Scientist: The target is a YbgC/YbaW family acyl-CoA thioester hydrolase, and the design is a 75-residue minibinder.

Target sequence: MSVYYHKFEVRWNDLDANRHLANSSYVQYCAQTRMAFMTKHKMGLRELNRWGIGPVILHEKYSFFKEIYMGQEVFVSLEIDGFAEDGSIYQFLHKFYLPDGTHCATAEAFGVWIDMMLRKSTTPPDDIVEVMNQFKTADTKIFTREDIKALPFRAENIDPKVFEEKKWTKINLRP

Starting binder: RFYFFEDLLRLVDQYFKDLDDFLDWLDDLAEENGIDPDDVPGVFVTRRDGYVYFYLFDEDGEASEIVIPESALER

A model of the two together, with the target as the first chain:
Amino acid sequence: MSVYYHKFEVRWNDLDANRHLANSSYVQYCAQTRMAFMTKHKMGLRELNRWGIGPVILHEKYSFFKEIYMGQEVFVSLEIDGFAEDGSIYQFLHKFYLPDGTHCATAEAFGVWIDMMLRKSTTPPDDIVEVMNQFKTADTKIFTREDIKALPFRAENIDPKVFEEKKWTKINLRP
Amino acid sequence: RFYFFEDLLRLVDQYFKDLDDFLDWLDDLAEENGIDPDDVPGVFVTRRDGYVYFYLFDEDGEASEIVIPESALER
Repeated sequence: MSVYYHKFEVRWNDLDANRHLANSSYVQYCAQTRMAFMTKHKMGLRELNRWGIGPVILHEKYSFFKEIYMGQEVFVSLEIDGFAEDGSIYQFLHKFYLPDGTHCATAEAFGVWIDMMLRKSTTPPDDIVEVMNQFKTADTKIFTREDIKALPFRAENIDPKVFEEKKWTKINLRP
Repeated sequence: RFYFFEDLLRLVDQYFKDLDDFLDWLDDLAEENGIDPDDVPGVFVTRRDGYVYFYLFDEDGEASEIVIPESALER
């Protein structure tokens, strides 16, 4: 099996004002699923601290198909969707399922490892790469340097004079 | 902005000397809640509405939740 599952019970503090699972809770459920997976495979916080590295998500993409409500059980999957051969870059795929198999949402999470002291991207230990290889499938993409260069996640600063010259709107809060 | 590990780092920077200091404190929190710290290889931390949520993972990846008010971290 190359798909990991983590079960949640949806609680009222996980909901938005419309009584649906809040978008922020999808993010949290995915992050918890990743930590559960990592912990099960000897990549928990204590191992990461010992290695001096941490996982950092750079990009997430969410697709929503069915709303999730209070009291439902939800299974969140984890698949290794891609990684660089040295493990420096990784992509997880998460899917949200109800117990009857209804597919409620999909999340893609793309990340790197950082050196905790330098706060720079780094290559993880072989232990992490071994787990990634254990859970890869025929669909898992092995990222090349050209694939990495093509990623669209570059910051582009804007001239701050734009905010002095252009009109903008704000929330007007009255005491 | 870096997601789930950065939230932990902010909490550590705000209330603890470093990650090791946090992990030592977490051992005490686990014991106070009847959880053997040796059985907690992983943790996830998030903040919501003035509370801090700790998810203590065992070796199988199953979590125990501990919730405290953020004011309890003041040292």

Where does the binder sit?

Colleague: It covers target helices carrying Q28, Q32, M35, T39, L45, R46 and N49, along with nearby strands and loops. All structures here are modeled, and the effects on binding are estimates that no experiment has tested.

Scientist: What happens with F44P/E59Y, in the binder's first strand and a loop?

Colleague: The pair is predicted to impair binding severely. Binder F44 lies against target Q28, A31, Q32 and M35, whereas E59 only grazes target T39 and K40. The variant has no reliable placement. Proline removes both the aromatic ring and a backbone NH, making it the likelier cause, although neither substitution is isolated.

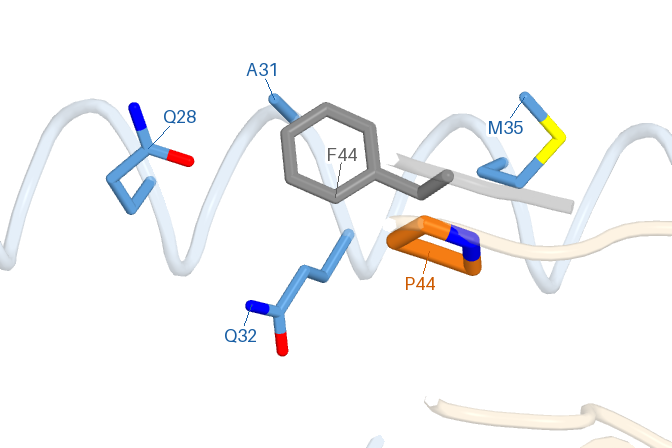
F44P beside target Q28, A31, Q32 and M35, with the old side chain gray, the new one orange and target residues blue. Dashes in these pictures mark polar contacts in a single prediction; the text goes by what most predictions agree on, which may be fewer bonds.

Scientist: And D27W, in the second helix?

Colleague: It is a poorer predicted binder than the start. Binder D27 forms a salt bridge with target R46, while the tryptophan variant cannot be placed with confidence. A bulky neutral ring probably makes a poor replacement for that negative charge.

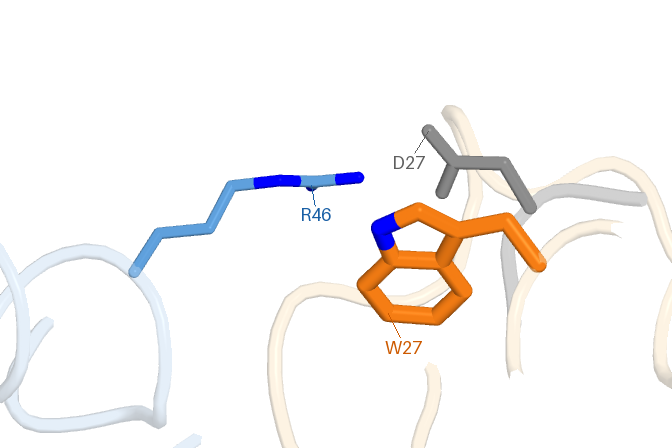
D27W beside target R46.

Scientist: What about D27E at the same position?

Colleague: Predicted binding is about unchanged, so the start remains the running best. Glutamate keeps the salt bridge to target R46, suggesting that charge matters more than length. Elsewhere, binder F57 gains contact with target Q32, while binder V40, K-free position R48 and Y53 lose polar links to target R46, D14 and N13, respectively.

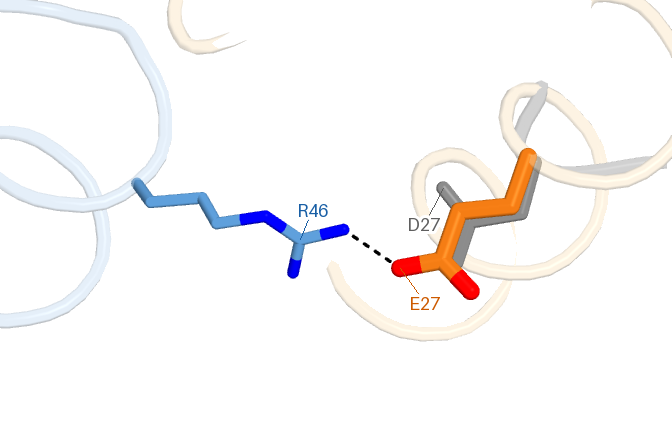
D27E beside target R46.

Scientist: How does L23E, also in that helix, fare?

Colleague: It is computed to be highly unfavorable. Binder L23 rests against target L45 and N49, and with glutamate no dependable complex emerges. Burying a carboxylate beside the target's leucine would likely strip away its water without compensation.

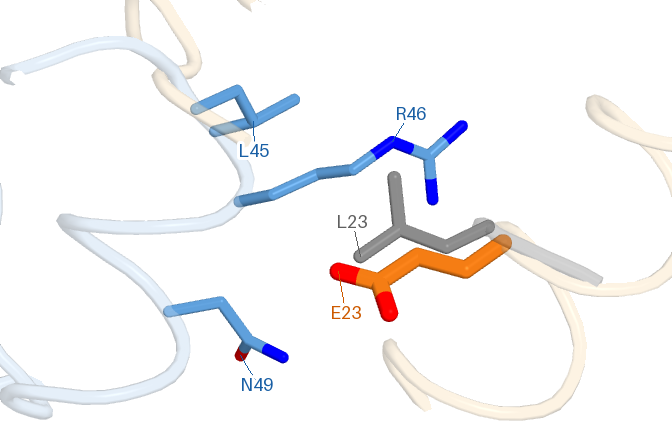
L23E laid onto the earlier design's pose, with target L45, R46 and N49.

Scientist: What does R48K do in the first strand?

Colleague: It is predicted to improve binding and becomes the running best. Binder R48 hydrogen-bonds to the backbone of target N13 and forms a salt bridge with D14. Lysine keeps only the hydrogen bond, but binder P41 gains a backbone hydrogen bond with target R46. The benefit may come from a small shift in how the binder sits, since the local contacts don't explain it.

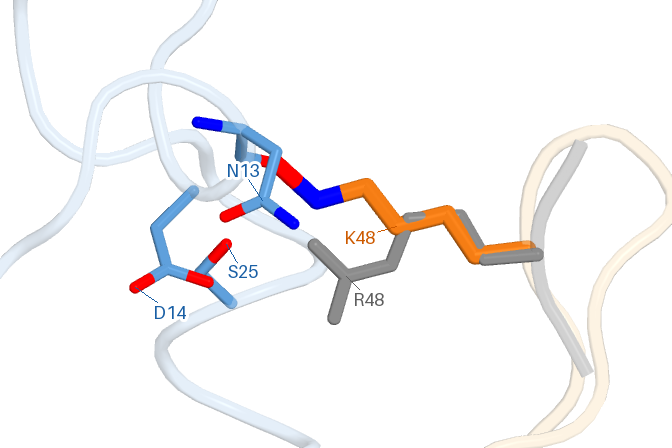
R48K with target N13, D14 and S25.

Scientist: With K48 carried forward, what about V43Y in the same strand?

Colleague: That variant is predicted to bind worse. Binder V43 nestles against target L45, and tyrosine leaves the binding mode uncertain. The space may suit a compact, branched side chain better than a long ring with a hydroxyl.

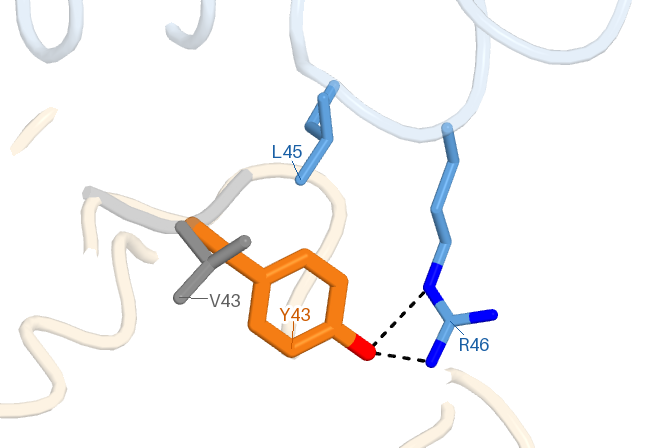
V43Y near target L45 and R46.

Scientist: And next door, G42S?

Colleague: It is predicted to destabilize the complex. Binder G42 only skims target T39, G44 and L45. Serine presses against T39 and hydrogen-bonds to it and to the L45 backbone, while binder R1 gains contact with target V56. However, binder P41 loses its backbone hydrogen bonds with target L45 and R46, and binder V43 leaves L45. The new bonds seem to displace a more valuable arrangement.

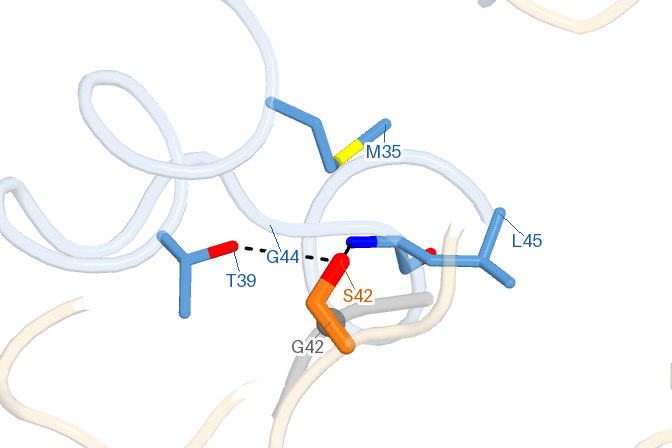
G42S among target M35, T39, G44 and L45.

Scientist: What comes of F4N/E65R, in the first helix and third strand?

Colleague: This is a far poorer predicted binder, with no trustworthy docked structure. In the running best, binder F4 leans on target R119, and binder E65 forms a salt bridge with target R11. Asparagine gives up hydrophobic surface, and arginine would put like charges together. Either or both could be responsible.

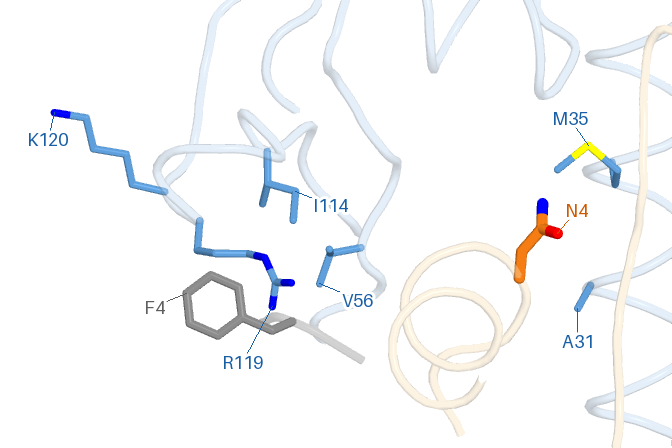
F4N laid onto the earlier design's pose, with target A31, M35, V56, I114, R119 and K120.

Scientist: How about F57S, in the second strand?

Colleague: It is predicted to impair binding greatly. Binder F57 covers target M35, A36 and T39, and the serine variant has no clear placement. A small polar side chain presumably cannot cover this largely nonpolar stretch of helix.

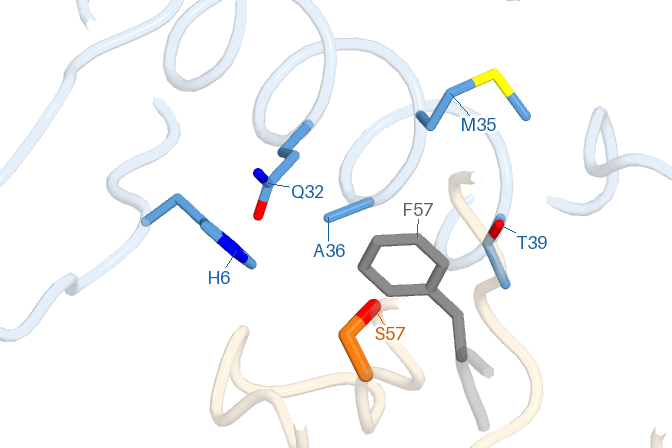
F57S with target H6, Q32, M35, A36 and T39.

Scientist: And F4D/G61W, in the first helix and third strand?

Colleague: Together they are computed to be very unfavorable, and the complex cannot be modeled reliably. Aspartate removes the binder ring that meets target R119. Binder G61 just brushes target Y4, H6, A36 and K40, so tryptophan could crowd that surface. Their effects can't be separated.

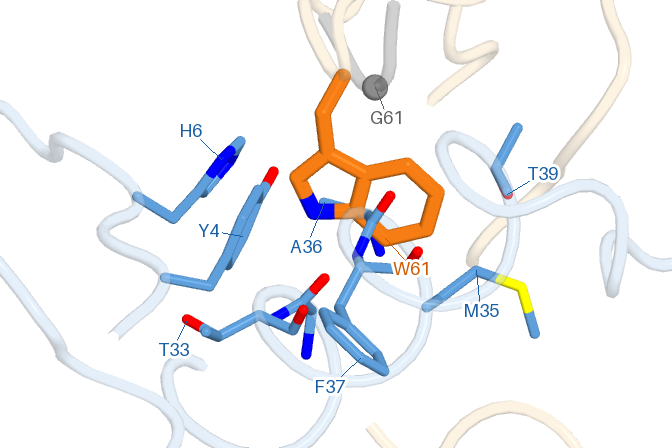
G61W laid onto the earlier design's pose, with target residues including Y4, H6 and A36.

Scientist: What does V43L/F57V do to the first two strands?

Colleague: The variant is predicted to bind much worse, with no convincing position on the target. Leucine adds bulk where binder V43 meets target L45, and valine shrinks the side chain over target M35, A36 and T39. Both remain hydrophobic, so shape probably matters. Losing the ring would fit the F57S result, but leucine may contribute too.

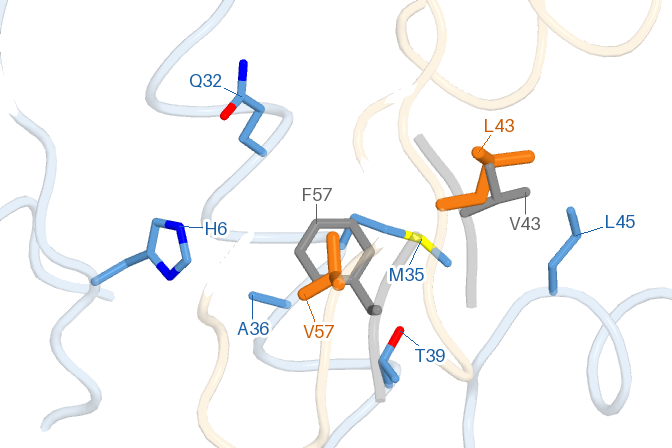
F57V and V43L with target H6, Q32, M35, A36, T39 and L45.

Scientist: What about the loop substitution E59Q?

Colleague: It is computed to be essentially neutral, so the running best still carries only R48K. Glutamate and glutamine both sit at the fringe of target T39 and K40, where the charge apparently contributes little.

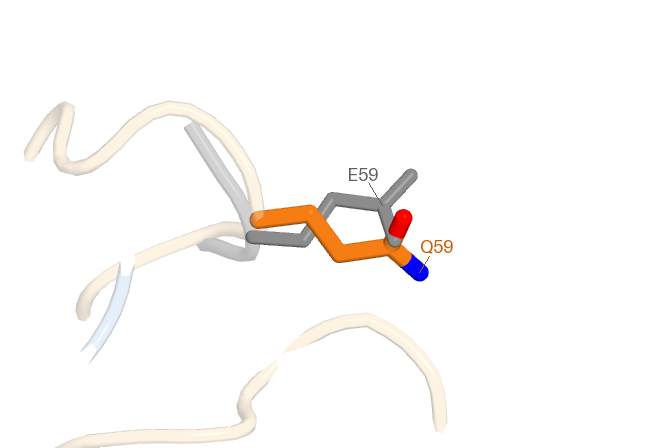
E59Q, with no target residue close enough to be drawn.

Scientist: How does L19M fare in the second helix?

Colleague: It is predicted to stabilize the complex substantially and joins R48K in the running best. Binder L19 contacts target N49, whereas methionine reaches L45 as well. Binder Y3 also gains contact with target M116, and binder F4 meets target Y90 and makes a backbone hydrogen bond with P55. The longer, flexible side chain may fill the space better and let the first helix settle.

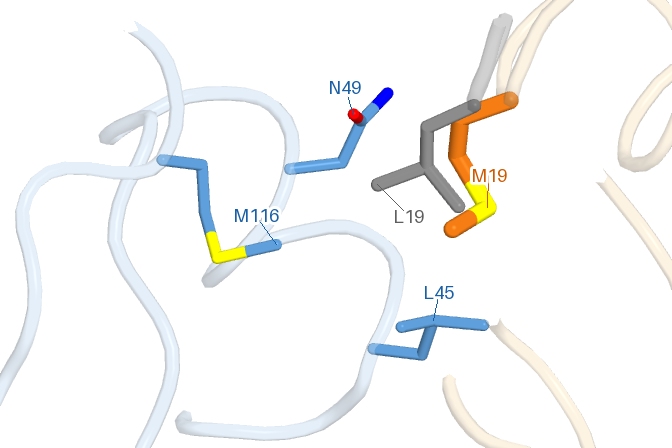
L19M with target L45, N49 and M116.

Scientist: And L23H, a turn along that helix?

Colleague: Histidine is predicted to impair binding sharply. Binder L23 now lies against target R46 and N49, and the variant yields no dependable pose. Taken with L23E, this suggests that the position tolerates polar side chains poorly.

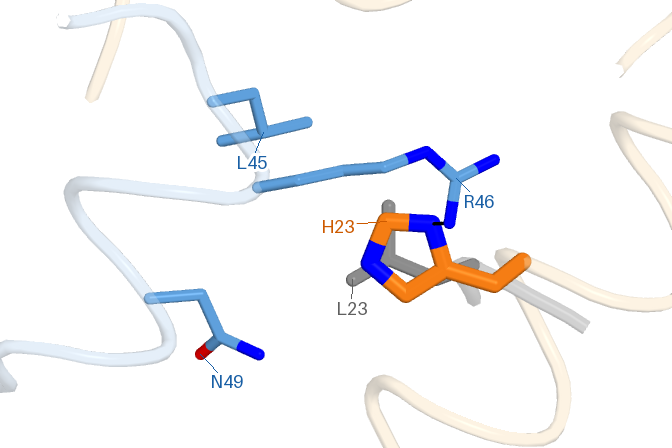
L23H with target L45, R46 and N49.

Scientist: What happens with R1S/L26I, at the N-terminus and in the second helix?

Colleague: This is a better predicted binder and becomes the running best. Binder R1 touches target V56, while serine has no persistent contact. Leucine and isoleucine at position 26 both merely graze target R46. Binder F5 gains contact with target I114 and M116, and binder L9 with target R119. Meanwhile, binder Y3 leaves target M116, and binder F4 leaves target R34 and M38. A repositioned first helix may explain the gain, but neither substitution can be credited alone.

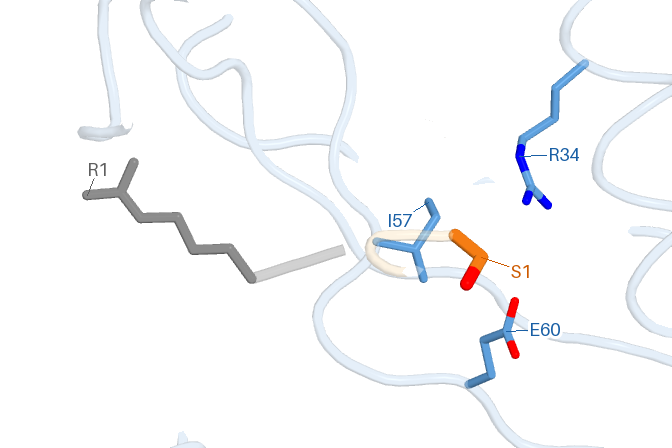
R1S with the old binder laid onto the new pose, near target R34, I57 and E60.

Scientist: Which design is best overall?

Colleague: The one carrying R1S/L19M/L26I/R48K. It is predicted to bind far better than the start, and its interface is modeled with confidence.

Its sequence: SFYFFEDLLRLVDQYFKDMDDFLDWIDDLAEENGIDPDDVPGVFVTRKDGYVYFYLFDEDGEASEIVIPESALER

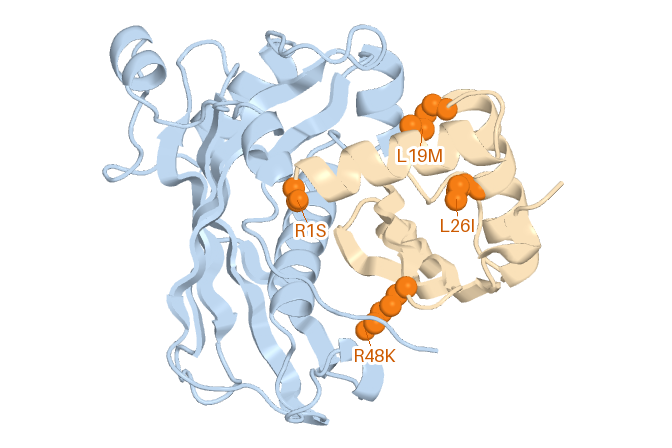
The whole final complex, with the target pale blue, the binder pale orange and side chains that differ from the start as orange spheres.

Scientist: So what does this target want from a binder?

Colleague: The predictions favor a closely fitted hydrophobic center. On the binder's strands, aromatic F44 and F57 cover the target helix from Q28 to T39, and compact V43 meets target L45. The second helix supplies flexible M19 and nonpolar L23 around target N49. From the first helix, F4 meets target V27, Q28 and A31, and F5 meets target G54, P55, I114 and M116.

Around that center, they favor an acidic residue at binder position 27 facing target R46, lysine at 48 facing target N13, and glycine at 42, which seems to preserve the backbone hydrogen bonds of binder P41. Binder E65 pairs with target R11, though its contribution is never isolated.

They argue against polar residues at binder position 23, small ones at 57 and a bulky ring at 43. Removing the rings at 4 or 44 also looks risky, on the evidence of paired substitutions only. An added hydrogen bond is best judged together with whatever it displaces.